A tyrosine on a loop sits at the center of this binding site, on a glutaredoxin-like protein from Oceanobacillus. Facing it is a helical minibinder of 87 residues.

Target: MSKNNVWVYISEDNKDCERVLNLLDKKNVPYEVKNVTKHPENKKEMQKHGIYGTPATFIGDENNLILGYQEEKLNLMLGVLDKNYLLNTDADPDA

Starting binder: MDPKLRALYKRIRRIKREHEKAGPDELSSIIVKIFELVRDIHKVAMAKGTPEANRLREKAEAGALRIFDSPDKNGEVTRFFRDILKN

Predicted complex (target, then binder):
């Protein structure tokens, strides 16, 4: 998958999942949602990564994972993603 | 003992002590730490591939699944630490 994308594993009836999605919406961050309650294959995929809880938010890279609603970590990592994206895509004056 | 497994067991015991001292408001923070721990155990076990590491991984993942699925989170957290430290 794209290294510059954000995706979130979520489950039904989980307030922290709602909080993560609301945060992403407020920051205008494009993201994919992978519902593990409605789609058991998403649960298997999540568990293949050693992840057994939701929300599980990947920011740009499979190695940048935040479990639960950790607002400060989410804000920090989303800010780093935006900065790195701008530097990596517009850093070359000839492009 | 493998130094990475030793570090994991120290971390398990630390989180267990945190849970024993935790009030109800701290349970979700403890559960996040457990899920982070389980992912790290998974990574160590995949890297080592030893029966010892895989046994730890299997216990950790089974307990994490029970915590995730259960309406009695606190009871399953207590069970998680009992089962994983029983070796």
């Amino acid at each position: 998958m794209s290294k510059n994308n954000v995706w979130v594993y979520i489950s039904e009836d989980n307030k922290d999942c709602e909080r993560v999605l609301n945060l992403l919406d407020k920051k205008n961050v494009p993201y994919e949602v992978k519902n593990v309650t409605k789609h058991p294959e998403n649960k298997k995929e999540m568990q293949k990564h050693g992840i057994y809880g939701t929300p599980a938010t990947f920011i740009g890279d499979e190695n940048n994972l935040i479990l639960g609603y950790q607002e400060e970590k989410l804000n920090l990592m989303l800010g780093v993603l935006d900065k790195n994206y701008l530097l990596n895509t517009d850093a070359d004056p000839d492009a | 003992m493998d130094p990475k497994l030793r570090a994991l067991y120290k971390r398990i015991r630390r989180i267990k002590r945190e849970h024993e001292k935790a009030g109800p408001d701290e349970l979700s923070s403890i559960i996040v730490k457990i899920f982070e721990l389980v992912r790290d155990i998974h990574k160590v076990a995949m890297a080592k591939g030893t029966p010892e590491a895989n046994r730890l991984r299997e216990k950790a993942e089974a307990g994490a699944l029970r915590i995730f699925d259960s309406p009695d989170k606190n009871g399953e957290v207590t069970r998680f630490f009992r089962d994983i430290l029983k070796n």

Every structure and outcome here comes from computation, and none from measurement.

The tyrosine is target Y52. At the start it is surrounded by F35 and V38 from the binder's second helix and E61, A64 and F68 from its third. Helix 2 also reaches neighboring parts of the target through V32, E36, R39 and H42. Each step makes replacements in the incumbent, the best design so far, and is judged against it.

Step 1, D69K, greatly weakens predicted binding to the target. Binder D69, on helix 3, has no steady contact, yet with lysine there the binder cannot be placed reliably. Lost contacts do not explain this, though target K43 lies nearby and may repel a second positive charge.

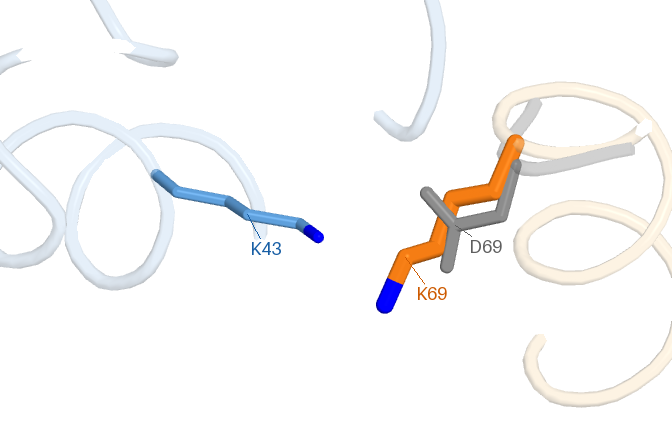
D69K laid onto the earlier pose near target K43, with the old side chain gray, the new one orange and the target residue blue. Only one of the repeated predictions is pictured each time, with dashes for its possible hydrogen bonds; the text follows the consensus of the predictions, so the two can differ.

Step 2 pairs R39K with E61Q, and in a word, the prediction is worse. Binder R39 hydrogen-bonds to the backbone of target H49 and E62 and rests against target L65, while binder E61 touches and hydrogen-bonds to target Y52. The variant has no dependable binding geometry. Lysine's shorter reach or glutamine's missing charge could be responsible.

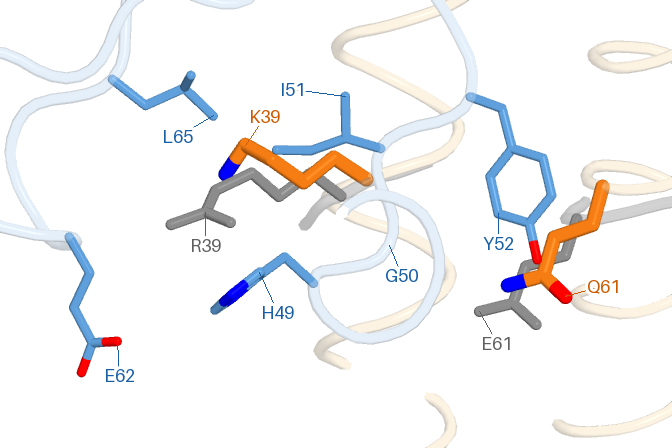
R39K and E61Q with target H49, Y52, E62 and L65.

In step 3, H42L with E61W appears to impair modelled binding severely. Binder H42 hydrogen-bonds to the backbone of target K48, which a leucine side chain cannot do, and tryptophan puts a bulky ring where binder E61 bonds to target Y52. No convincing complex forms, and either replacement may be the cause.

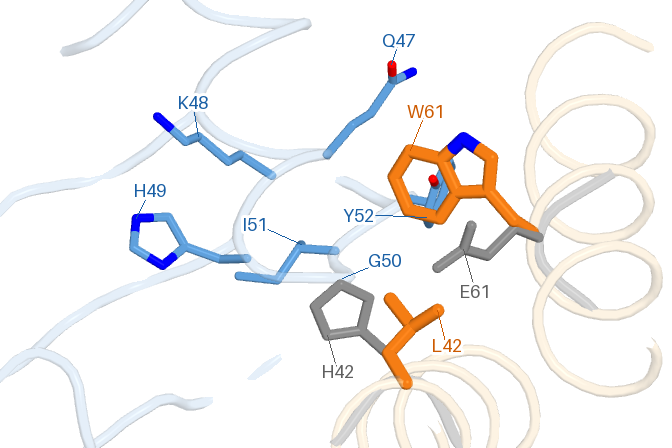
H42L and E61W laid onto the earlier pose beside target K48, G50 and Y52.

Step 4, L65I with F68Y, weakens predicted binding. Binder L65 only grazes target Q47 and Y52, and isoleucine settles against that tyrosine. Binder F68, however, covers target Y52, G53 and T54, and its replacement keeps only the latter two. The added hydroxyl may shift the ring, although the pair does not isolate that effect.

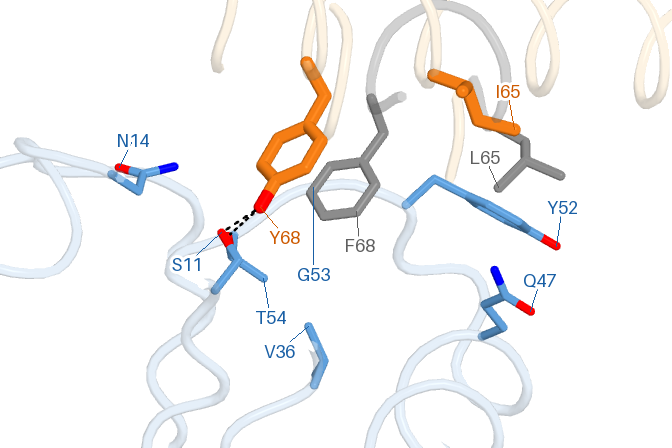
L65I and F68Y with target Q47, Y52, G53 and T54.

Step 5 combines R39N and D69E, and my one-word summary of the prediction is better. Binder N39 gives up target E62 and L65 but hydrogen-bonds to the backbone of target H49 and G50. Binder E69, one carbon longer than aspartate, gains a salt bridge to target K43. Either may supply the gain, and both pass into the new incumbent.

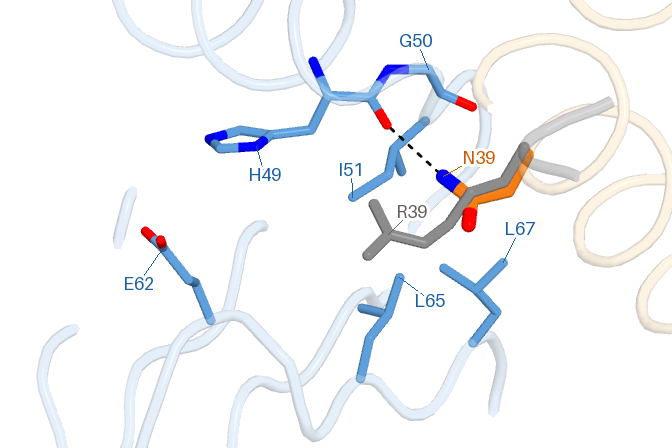
R39N with target H49, G50, E62 and L65.

In step 6, E61Q with A64G appears to impair computed binding badly. Both original residues lie against target Y52, and without them the binder finds no secure position. Glutamine may accept the tyrosine's hydrogen bond less well, while glycine removes a packing methyl group and tends to loosen helices.

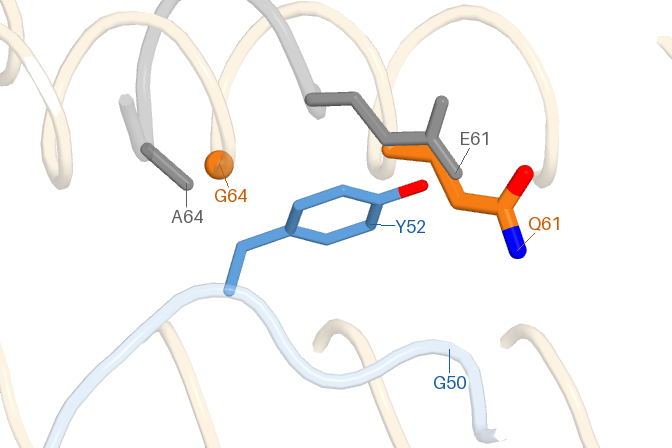
E61Q and A64G with target G50 and Y52.

Step 7, E36R, sharply weakens predicted binding. From helix 2, E36 leans on target L67, hydrogen-bonds to target Q70 and forms a salt bridge with target K73. Arginine leaves the docking uncertain, probably because it turns attraction to that lysine into repulsion.

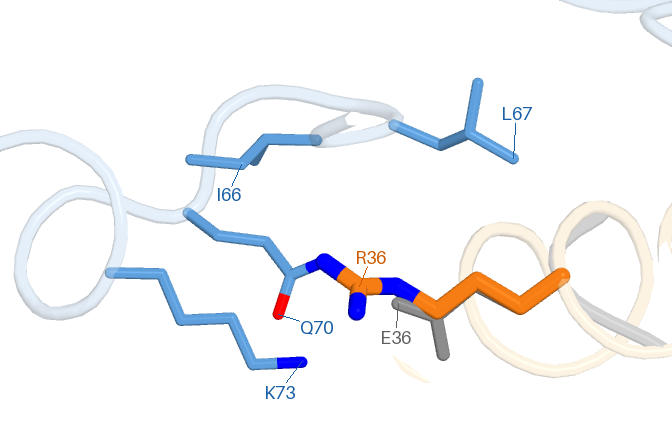
E36R laid onto the earlier pose near target L67, Q70 and K73.

Step 8 is A64M, and if I had to sum up the prediction, it would be much worse. Binder A64 sits directly against target Y52, and methionine yields no reliable complex. The likely lesson is that a small residue can already fill the available room, so extra hydrophobic bulk only crowds its partner.

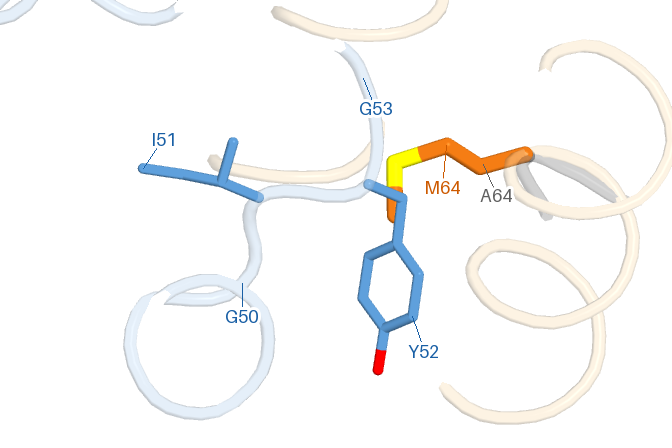
A64M laid onto the earlier pose beside target I51, Y52 and G53.

In step 9, N39D with F68Y appears to impair modelled binding heavily, leaving no trustworthy arrangement. Binder N39 bonds to the backbone of target H49 and G50, and aspartate has no side-chain hydrogen to donate there. Tyrosine may also disturb the contact between binder F68 and target Y52, so the blame cannot be divided.

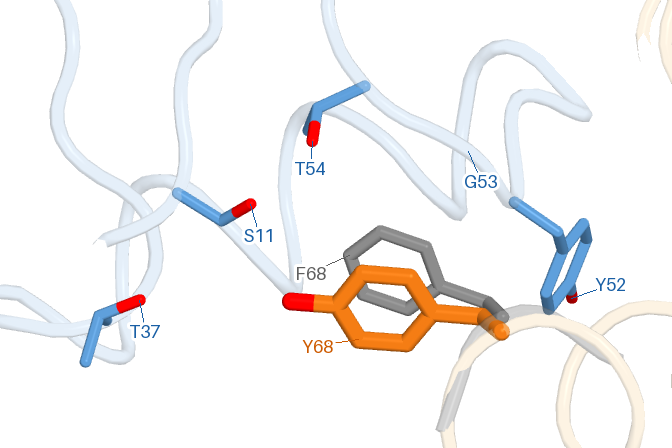
F68Y laid onto the earlier pose near target Y52, G53 and T54.

Step 10, E36P, greatly weakens expected binding. Proline cannot reproduce glutamate's bonds to target Q70 and K73, and it lacks the backbone NH that a helix relies on. Both defects could explain why the binder no longer has a clear placement.

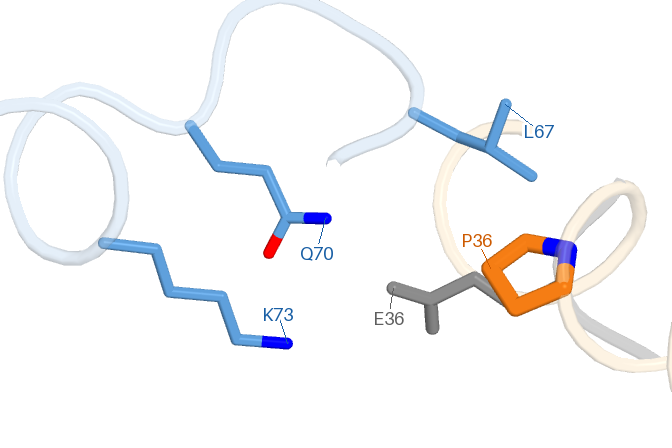
E36P laid onto the earlier pose near target L67, Q70 and K73.

Step 11 joins E36A to E69K, and the computed verdict, in short, is far worse. The two glutamates form salt bridges with target K73 and K43, respectively. Alanine deletes one charge, lysine reverses the other, and no credible complex remains. This fits a preference for acidic partners at both lysines, without showing which loss matters more.

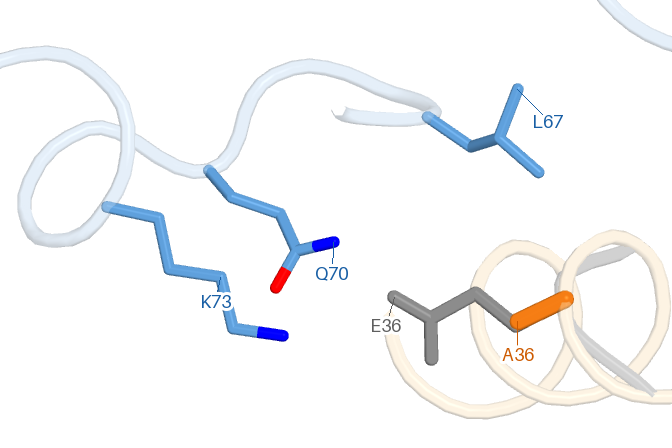
E36A laid onto the earlier pose near target L67, Q70 and K73.

In step 12, V32F appears to impair predicted binding. In the incumbent, binder V32 touches target Q70, whereas phenylalanine lies against target L67 and G68. The contacts alone do not explain the decline, though the larger ring may fit this part of the surface less comfortably.

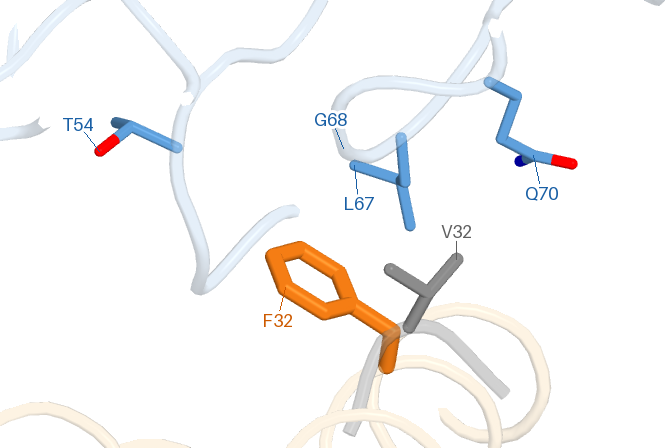
V32F with target L67, G68 and Q70.

Step 13, E61I with A64Y, weakens modelled binding by a wide margin. Isoleucine cannot keep the hydrogen bond to target Y52, and a large ring replaces the methyl group that sat against that same residue. The binder's position becomes uncertain, plausibly through lost bonding, crowding or both.

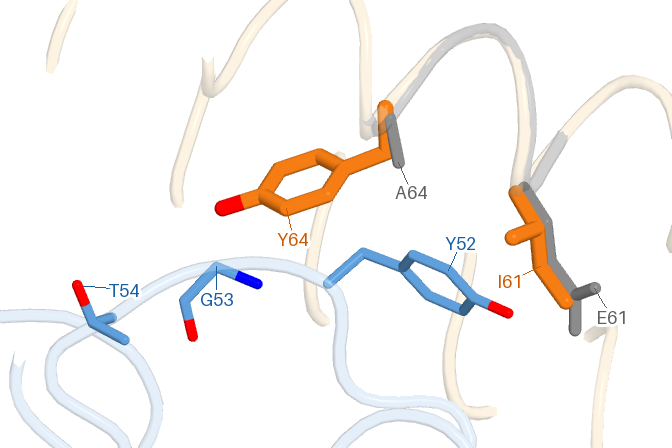
E61I and A64Y laid onto the earlier pose beside target Y52, G53 and T54.

Step 14 brings L8F and N39Y, and the word for this prediction is better. Binder position 8, on helix 1, has no steady target contact before or after. At binder position 39, backbone hydrogen bonds give way to packing against target H49, I51 and L65. That broad aromatic contact is the likelier source of the gain, though an effect of F8 on the fold cannot be excluded. Both replacements join the incumbent.

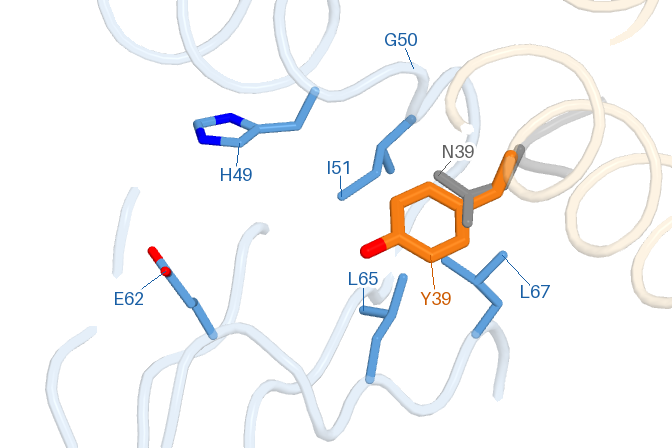
N39Y with target H49, I51 and L65.

In step 15, F68M appears to impair computed binding. Methionine still touches target Y52 but loses target G53 and T54. A flat ring probably covers this stretch of loop, where glycine leaves the backbone accessible, better than a narrow, flexible chain does.

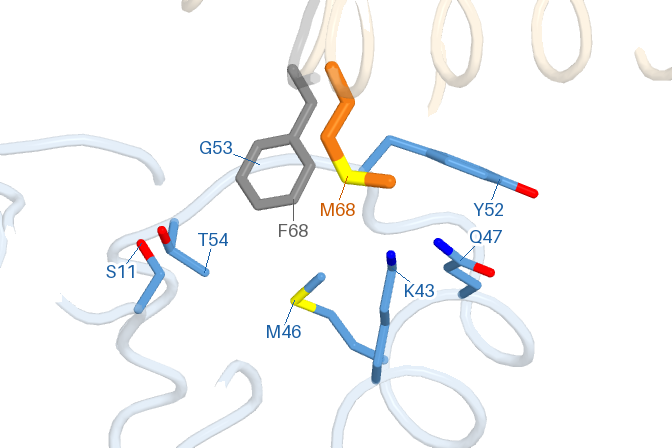
F68M with target Y52, G53 and T54.

Step 16, H42T with L65W, strongly weakens predicted binding. Threonine keeps contact with target G50 but loses target H49 and the hydrogen bond to the backbone of target K48. Tryptophan reaches target K43 and M46 as well as Y52, yet binder F35, A64 and F68 all lose their hold on that tyrosine. The large ring may disrupt the packing around it, although H42T could contribute too.

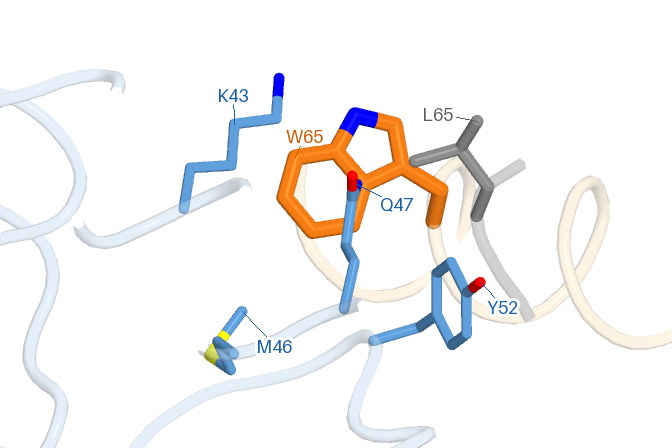
L65W with target K43, M46 and Y52.

Step 17 is L65E, and summed up in a word, the prediction is better. Glutamate preserves leucine's contact with target Y52 and adds a salt bridge to target K43, while binder Y39 gains contact with target G50. The position seems to suit a side chain with carbons to lay against the ring and an acidic tip for the lysine. E65 is kept.

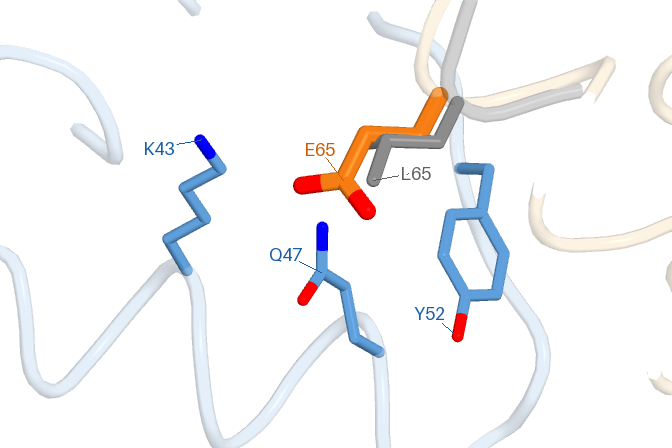
L65E with target K43, Q47 and Y52.

This incumbent is the best design overall. It carries L8F, R39Y, L65E and D69E, has a confidently modelled interface, and is predicted to bind far better than the starting design.

Final binder: MDPKLRAFYKRIRRIKREHEKAGPDELSSIIVKIFELVYDIHKVAMAKGTPEANRLREKAEAGAERIFESPDKNGEVTRFFRDILKN

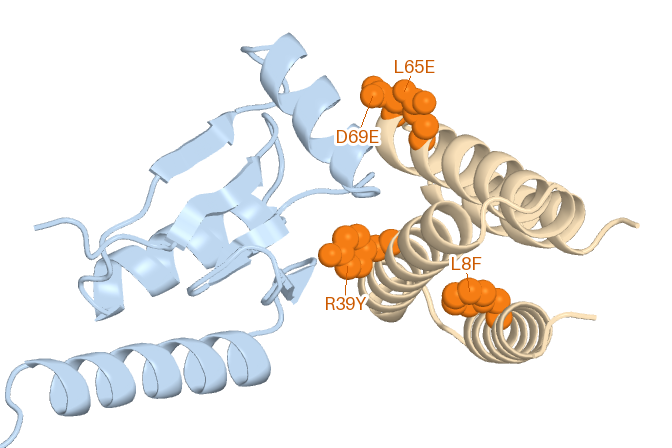
The whole final complex, with the target pale blue, the binder pale orange and the side chains that differ from the start as orange spheres.

The predictions favor a binder that fits closely around target Y52. That means phenylalanines at binder positions 35 and 68 lying along the loop, a small alanine at 64, and a glutamate at 61 to hydrogen-bond with the tyrosine, although 61 is only ever changed alongside another position.

Around this center they favor acidic side chains facing the target's lysines: binder E36 for target K73, and binder E65 and E69 for target K43. On helix 2, the best design places a tyrosine at 39 against target H49, G50, I51 and L65, and a compact valine at 32 against target L67. Binder H42 hydrogen-bonds to the backbone of target K48, and binder S28, which no step tests, to target D16.

The predictions disfavor positive charge at binder positions 36 and 69, proline at 36, added bulk at 32 or 64, and methionine at 68. Tyrosine at 68 and tryptophan at 65 also look unpromising, though that evidence comes only from paired replacements.